Engineer: The target, an extracellular protease from Pseudomonadota, has this sequence: MHSFRKWLAGVTCVAAIAVSGSAYAARADIEVTLQEASAKGAAGSGKVLYTITNTSAAPLHVLNWETPLNGVSGDLFSVALGGQPVRYVGRLVKRKPATDKDYITLKPNESRVVEVDLSAYYEMYRAGQYVIKYKRSADTLVREAGNAVAAKASGAAASAPAVTLETNAIPLSVDGGPAPSSKLASSDLLGAINGAAAASTTFASCSNSQKTALTTARADATSIATNAKSYLNANNTGSRYTWWFGAVTSGRYTTVTSHYTNISSVLGNQAYKFDCSCTESDTYAYVYPDQPYTVYLCGAYWNAPANGTDSKAGTLVHETSHFTVVAGTSDHVYGQTGAHNLAVSNPTNAVDNADNHEYFAENTPARQ

The starting design is a 75-residue minibinder: MKKGEKRLNREEYERKLAELKERKVEQFPVNKRQIEKYMRKHGLPEEEKEELRREFVERFEEVYEREFKELRERY

Co-folded model of the target and the binder:
């Protein structure tokens, strides 16, 4: 009688493992969940608890910035009020391509829990019942120790299906209040779009050498964006386009053409402010997409080459593409390899990816 | 005419005027697309969209009328 109870408990554990082994749910070995924060003062707030668990017998590695574990640094959540999307108002970032140091290791059966204040990143100033979900997909989102080495060695493995981490959807009652609002007054919006007479460059917290570098970088960014615009206006569908944006359709091509028309125009004609206060060593720059045209330069920017791949000029194209009034791009992936793989596997996301816009403008190595 | 600006001769004026007209024609659909994208991203109600479209056209014309006036003053 004693041994049968232990065996039955073991069978229960085995049954849970068997459920996690389905072919489609290749990431059923990591579970993510959301729940309302229950700490003192959390009721009516935008606060949730995010839990991630490695349910497998092997260590797993999760890409840091695709989770909120070290803070929210991208549009990681689906937030809705009354069935309508609630706008993300946090920063959008240009990063170095992921390396092993950018992964968080989850030991077998390890859980990590973090409280996330969504009202710091989403327009939750209106009171009401919100619906919250986390869902992220990327081919580099989760690594196994052996697979990380094999994936690097075989570039072809980049065609493997994207891994998805997805939580339950939860209701969240929010009292409203001081959450940020991203809507511009009409005069500011019209000025950001139609400011041909307002071109200038201003600086905050920049040294004289940084001001010089940024003045040059803005001129160079305007040049490569104008070159990209000219390529597209010629109706060119060569390898330069297909490498970074994938298979040609009239809809996507028109979208990309309008993006570079806007990017080249605002870089050439608008009032830009460069803020040099950020010191993050693995970040090139960031913007707030509804605050045109302030660009924050970070630690990695200053060692970037003037032109070419991941350049000072290219970074300004990347960040400019994020502005809602310009191209409104997201960050699905970083780096040339990831950006090209995105163009092959998901051209719809490639024309929405800021690094794809940067690499098309940089055209390094040159393509026709 | 602003201090320090050289007076344009007829050929210079006519060339710059043609360039400015061409730029206005090119920029209208570009700026319109920008404002339509903004309105979609923010989910603005139709009444607010209609008002913003009217303000956009008015502001766009004002900007280019100022540019044309400044160019004429140089001739």
């Amino acid at each position: 009688m004693h041994s049968f109870r232990k065996w039955l408990a073991g069978v229960t554990c085995v049954a849970a493992i068997a459920v996690s082994g389905s072919a489609y749910a290749a990431r059923a070995d990591i579970e993510v969940t959301l729940q309302e924060a229950s700490a003192k003062g959390a009721a009516g707030s935008g606060k949730v608890l995010y839990t991630i668990t490695n349910t497998s017998a092997a260590p797993l590695h999760v890409l840091n910035w695709e989770t909120p574990l070290n803070g929210v640094s991208g549009d990681l959540f689906s937030v809705a009020l009354g069935g309508q999307p609630v706008r993300y108002v946090g920063r959008l970032v240009k990063r170095k391509p992921a390396t092993d140091k950018d992964y968080i290791t989850l030991k077998p059966n390890e859980s990590r829990v973090v409280e996330v204040d969504l009202s710091a990143y989403y327009e939750m100033y209106r009171a009401g019942q919100y619906v919250i979900k986390y869902k992220r997909s990327a081919d580099t989102l989760v690594r196994e120790a052996g697979n990380a080495v094999a994936a690097k060695a075989s570039g072809a493995a980049a065609s493997a299906p994207a891994v998805t981490l997805e939580t339950n959807a939860i209701p969240l009652s929010v009292d409203g209040g001081p959450a940020p609002s991203s809507k511009l007054a009409s005069s500011d919006l019209l000025g950001a779009i139609n400011g041909a007479a307002a071109a200038s460059t201003t600086f905050a917290s920049c040294s004289n050498s940084q001001k010089t570098a940024l003045t040059t970088a803005r001129a160079d960014a305007t040049s490569i964006a104008t070159n990209a615009k000219s390529y597209l206006n010629a109706n060119n569908t060569g390898s330069r386009y297909t490498w970074w944006f994938g298979a040609v359709t009239s809809g996507r091509y028109t979208t990309v053409t309008s993006h570079y028309t806007n990017i080249s125009s605002v870089l050439g004609n608008q009032a830009y402010k460069f803020d040099c206060s950020c010191t993050e060593s693995d970040t090139y720059a960031y913007v707030y997409p509804d605050q045109p045209y302030t660009v924050y330069l970070c630690g990695a920017y200053w060692n970037a080459p003037a032109n070419g791949t991941d350049s000072k000029a290219g970074t300004l194209v990347h960040e400019t593409s994020h502005f809602t009034v310009v191209a409104g791009t997201s960050d699905h992936v970083y780096g040339q390899t990831g950006a090209h793989n995105l163009a092959v596997s998901n051209p719809t996301n490639a024309v929405d990816n800021a690094d794809n816009h940067e690499y098309f403008a940089e055209n390094t190595p040159a393509r026709q | 005419m602003k201090k320090g600006e050289k007076r344009l001769n007829r050929e210079e004026y006519e060339r710059k005027l043609a360039e400015l007209k061409e730029r206005k024609v090119e920029q209208f659909p570009v700026n319109k697309r920008q404002i339509e994208k903004y309105m979609r991203k923010h989910g603005l109600p139709e009444e607010e969209k209609e008002e913003l479209r009217r303000e956009f056209v008015e502001r766009f014309e004002e900007v280019y009328e100022r540019e044309f006036k400044e160019l004429r003053e140089r001739y």

Where does it sit?

Analyst: Two binder helices meet the target's helical stretches around L189 to N194 and S258 to N269, plus loops carrying R87, K183, T324 and V325. Every residue we mention above 75 is the target's; the rest are the binder's. None of these binders has been made or assayed, so structures and outcomes alike are predictions.

Engineer: Binder I35 rests against L189 and I193, while V63 and E67 graze N194 and A197. Gain, loss or no change from I35->M/V63->T/E67->F?

Analyst: A predicted loss, so we keep the start. No reliable pose emerges to show which substitution is responsible.

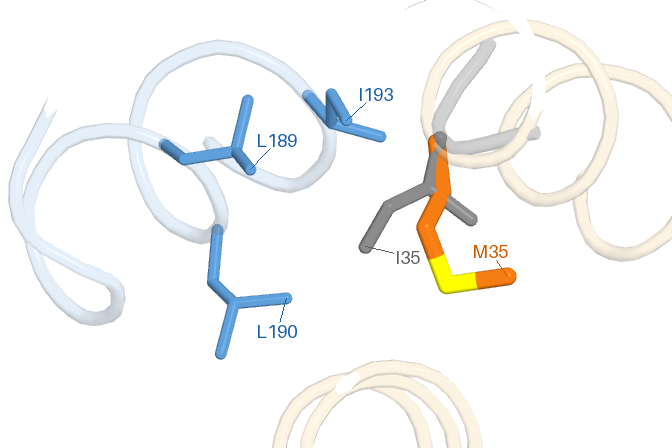
I35->M laid onto the earlier pose near target L189, L190 and I193, with the old side chain gray, the new orange and target residues blue. Throughout, dashed lines are the polar contacts of just the one model drawn; the text follows the consensus of the predictions, so the two can differ.

Engineer: R33 skims S258, and L44 touches K183. Q34 contacts I193, N262 and V325, hydrogen-bonding to the V325 backbone. Would you expect R33->N/Q34->M/L44->Y to destabilise the complex?

Analyst: No, it is likely greatly stabilised, and all three carry forward. N33 hydrogen-bonds to S258, Y44 stays against K183, and M34 trades the backbone bond for contact with V266. Methionine plausibly suits this largely nonpolar pocket, though its contribution isn't isolated.

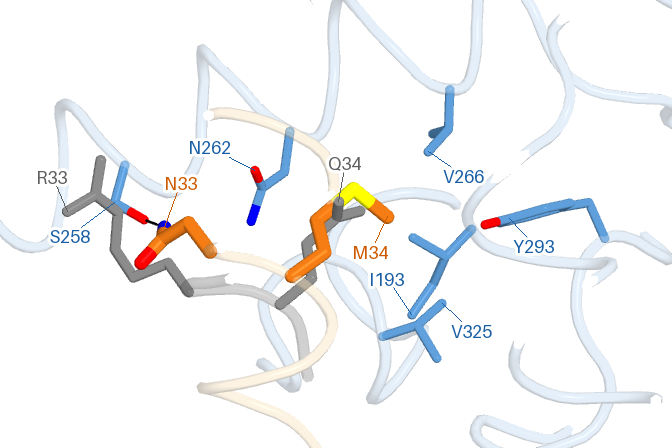
Q34->M and R33->N with target I193, S258, N262, V266 and V325.

Engineer: H42 lies against R87, S182 and K183. Imagine the best design so far with only H42->L. How would its affinity compare?

Analyst: Predicted affinity is much higher, so L42 stays. It touches K183, while binder K37 gains a hydrogen bond to S258, N33 loses its own, and Y64 reaches A197. Leucine may fit lysine's hydrocarbon stem better than histidine does.

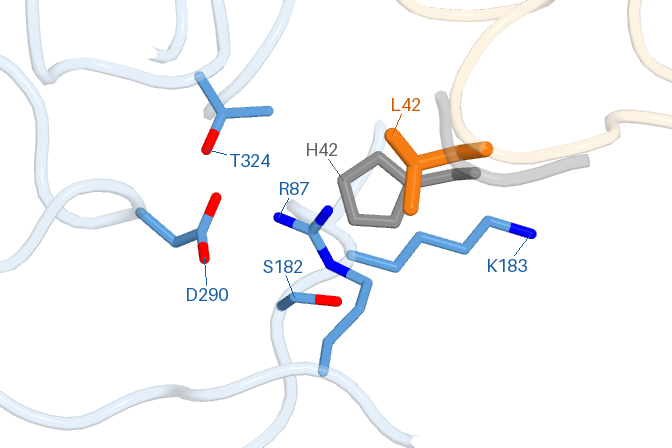
H42->L with target R87, S182 and K183.

Engineer: R23 hydrogen-bonds to the A197 backbone, and N31 to N194 and the I193 backbone. Y38 bonds to the S182 and L184 backbones, nestled among L184, L189, T324 and V325. Gain, loss or no change from R23->W/N31->T/Y38->W?

Analyst: A large predicted loss, without a dependable pose. Replacing three hydrogen-bonding residues together may cost too many specific contacts.

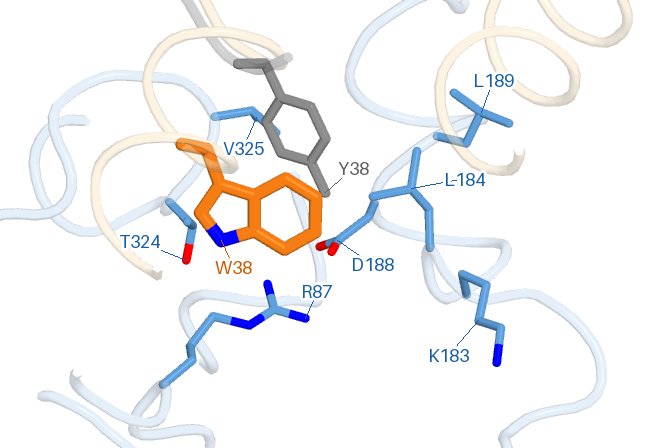
Y38->W with target L184, L189, T324 and V325.

Engineer: I35 still touches L189 and I193. Would I35->L destabilise the complex?

Analyst: No, stability likely stays about the same, and the substitution isn't kept. Leucine touches the same pair, suggesting either branched hydrocarbon fits.

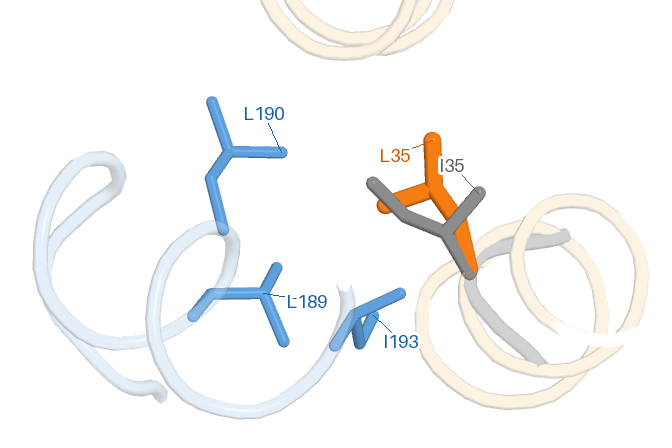
I35->L with target L189, L190 and I193.

Engineer: Y38 holds the S182 and L184 backbones, F56 contacts N194, and R59 touches L190 and N194. How would affinity compare with Y38->W/F56->I/R59->H?

Analyst: It is predicted to be far lower, and the binder's placement is uncertain. Tryptophan is bulkier than tyrosine and lacks its hydroxyl, a possible problem in both variants carrying it.

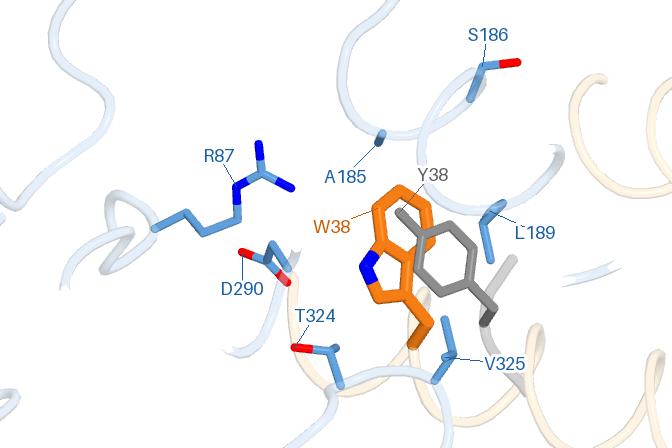
Y38->W with target R87, L189, T324 and V325.

Engineer: L20 grazes A197, R23 bonds to its backbone, and Y38 retains its loop contacts. Gain, loss or no change from L20->H/R23->H/Y38->I?

Analyst: A large computed loss, with no trustworthy pose. Isoleucine cannot supply tyrosine's side-chain hydrogen bonds, though the histidines may also matter.

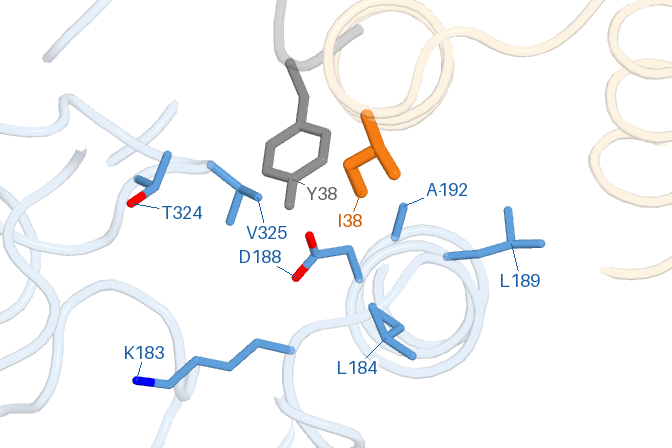
Y38->I with target L184, L189, T324 and V325.

Engineer: R23 contacts A197, I35 meets L189 and I193, and R59 lies along L190 and N194. Would R23->D/I35->L/R59->N destabilise the complex?

Analyst: No, it is likely stabilised, making this the best design so far. D23 has no lasting contact, L35 keeps both partners, and N59 touches L190 while hydrogen-bonding to N194. Since I35->L alone changes little, that bond or the charge reversal at 23 may explain the gain.

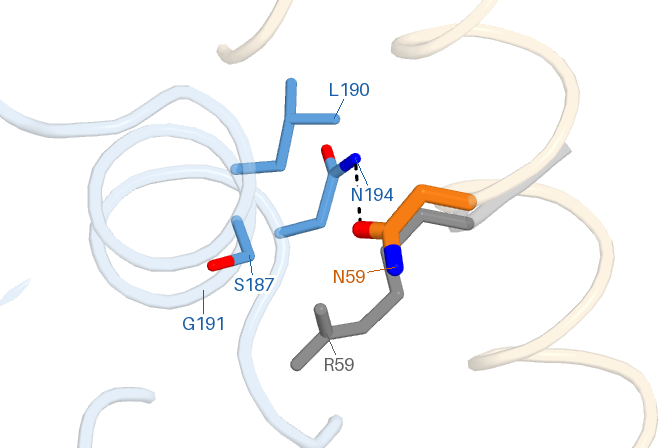
R59->N with target L190 and N194.

Engineer: E48 forms a salt bridge with K183. Imagine changing only E48->N. How would affinity compare?

Analyst: Expected affinity is far lower, with no settled pose. Asparagine is shorter and neutral, so losing the salt bridge is the likely cause.

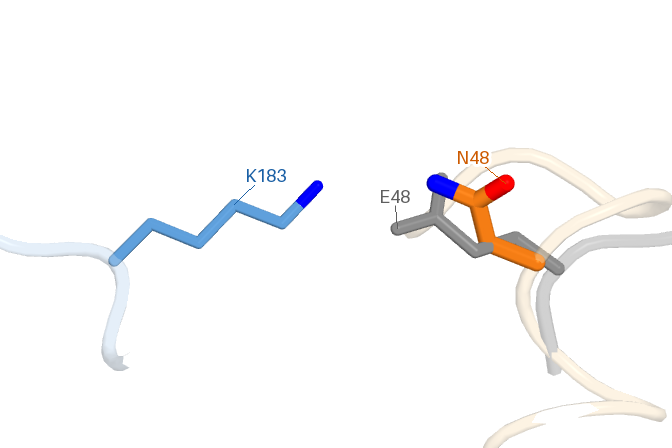
E48->N laid onto the earlier pose beside target K183.

Engineer: F60 leans on N194. Gain, loss or no change from F60->Y?

Analyst: Essentially no predicted change, so F60 stays. Tyrosine makes the same contact, and its hydroxyl apparently adds little.

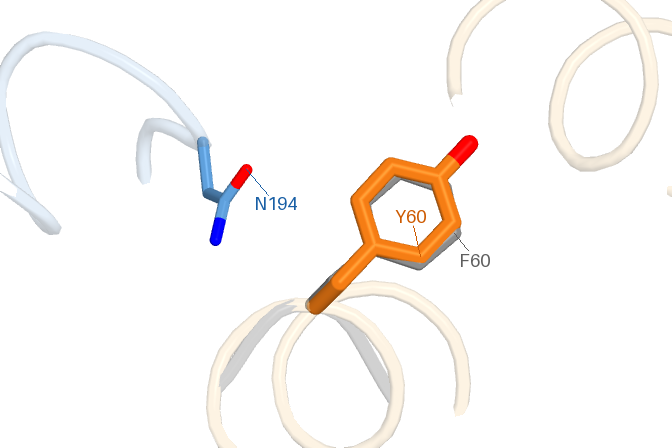
F60->Y beside target N194.

Engineer: E22 has no regular partner, Y44 touches K183, and V63 brushes N194 and G195. Would E22->R/Y44->A/V63->N destabilise the complex?

Analyst: Yes, likely severely. R22 remains unengaged, and N63 bonds to the N194 backbone, but A44 loses K183 and Y38 loses L184. A looser hold on that target loop may outweigh the added bond.

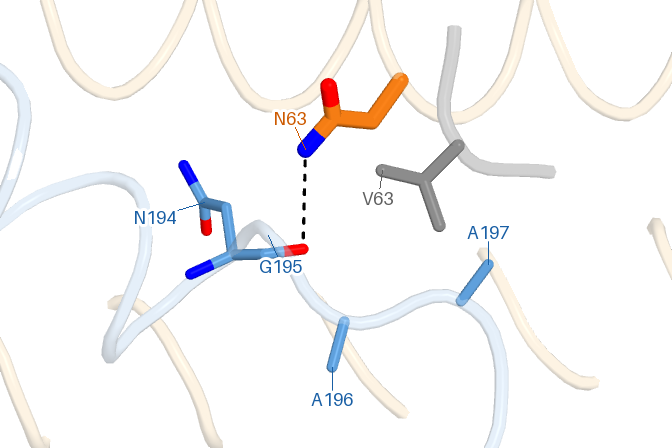
V63->N with target N194, G195, A196 and A197.

Engineer: L20 now lacks a steady contact, V30 touches T261, and F56 covers L190 and N194. How would affinity compare with L20->V/V30->H/F56->N?

Analyst: It is modelled as much lower. V20 stays unengaged, H30 touches T261, and N56 contacts L190 and hydrogen-bonds to N194. However, binder L52 loses L190 and Y38 stops packing against L184, so reduced nonpolar contact may be responsible.

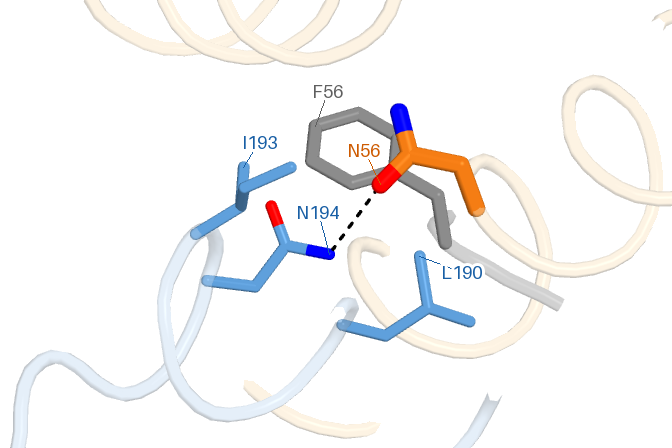
F56->N with target L190, I193 and N194.

Engineer: L35 sits against L189 and I193. Gain, loss or no change from L35->N?

Analyst: A large predicted loss, with no reliable placement. Asparagine is close to leucine in size, but these hydrocarbon neighbours offer its amide no hydrogen bonds, probably making burial costly.

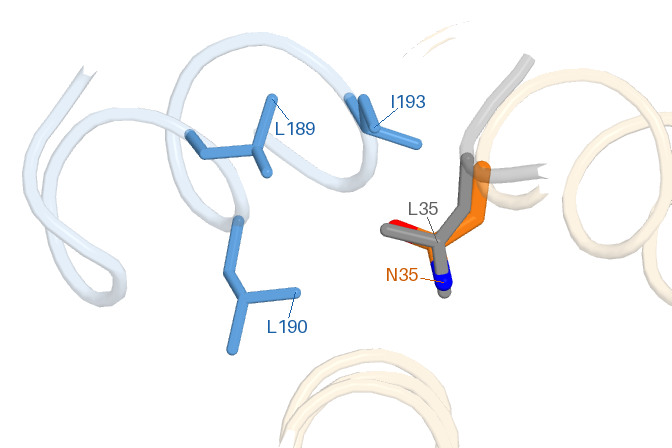
L35->N laid onto the earlier pose near target L189, L190 and I193.

Engineer: M34 contacts I193, N262, V266 and V325, E48 pairs with K183, and E55 skims S186 and L190. Would M34->Q/E48->D/E55->W destabilise the complex?

Analyst: Yes, probably greatly, and no clear pose emerges. Glutamine returns polarity to the pocket, aspartate shortens the acid's reach, and tryptophan adds bulk. Any could contribute.

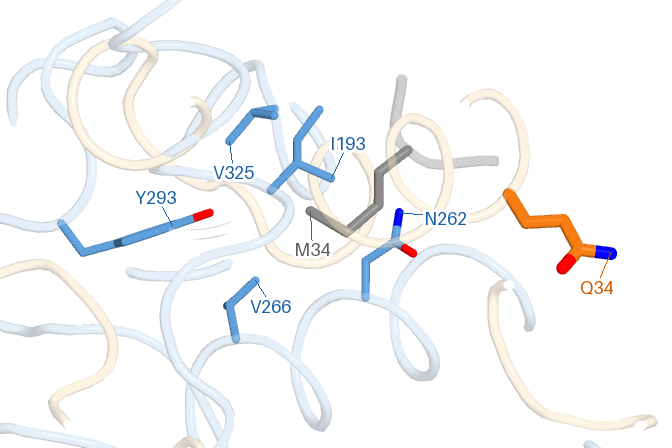
M34->Q laid onto the earlier pose near target I193, N262, V266 and V325.

Engineer: N33 only brushes S258, Y38 bonds to S182 and L184, and F56 covers L190 and N194. How would affinity compare with N33->Y/Y38->F/F56->L?

Analyst: It is predicted to be far lower, although Y33 contacts S258 and N262 and L56 adds I193. F38 keeps L189, T324 and V325 but loses both hydrogen bonds, while Y44 and E48 let go of K183. The missing hydroxyl is a plausible cause, though it isn't isolated.

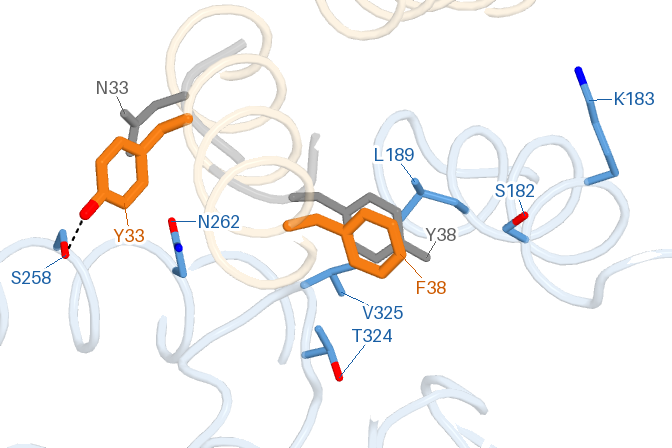
Y38->F and N33->Y with target S182, K183, L189, S258 and N262.

Engineer: K37 hydrogen-bonds to S258. Gain, loss or no change from K37->Q?

Analyst: No appreciable change is predicted, so K37 stays. Glutamine bonds to both S258 and N262, suggesting this polar patch doesn't require a positive charge.

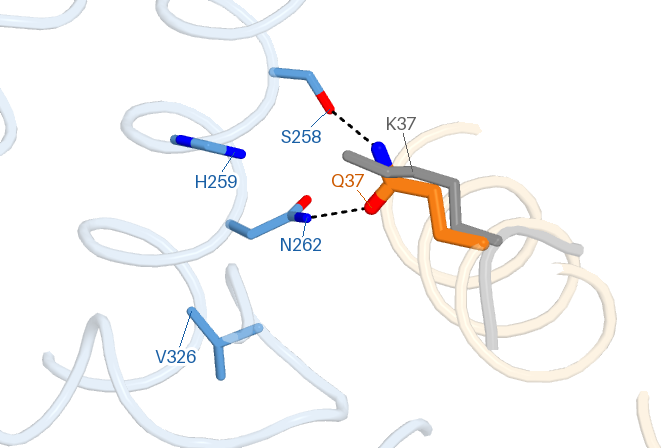
K37->Q with target S258, H259 and N262.

Engineer: Which design comes out best overall?

Analyst: The one carrying R23->D/R33->N/Q34->M/I35->L/H42->L/L44->Y/R59->N, with a confidently modelled interface and far better predicted binding than the start: MKKGEKRLNREEYERKLAELKEDKVEQFPVNKNMLEKYMRKLGYPEEEKEELRREFVENFEEVYEREFKELRERY

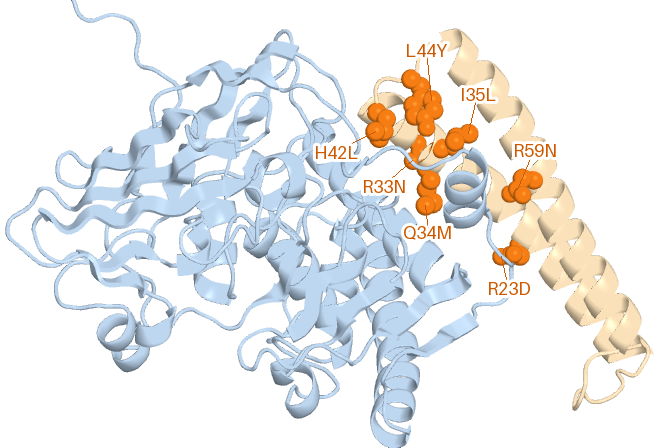
The final complex, with the target pale blue, the binder pale orange and side chains differing from the start as orange spheres.

Engineer: What does this target want from a binder?

Analyst: The predictions favor nonpolar cover for target L189, L190, I193 and V325: methionine at binder position 34, leucine or isoleucine at 35, and L52 and F56 alongside. Around target K183, they favor leucine at 42 and glutamate at 48, each supported by a single substitution. Y44 packs there too, and Y38 hydrogen-bonds to that loop's backbone. The case for M34, Y38, Y44 and F56 rests on combined substitutions.

Binder Q27, N31 and N59 supply further hydrogen bonds, while position 37 accepts lysine or glutamine, and 60 phenylalanine or tyrosine. The predictions argue against burying an amide at 35, removing the charge at 48, replacing Y38, or adding contacts elsewhere at the expense of the K183 loop.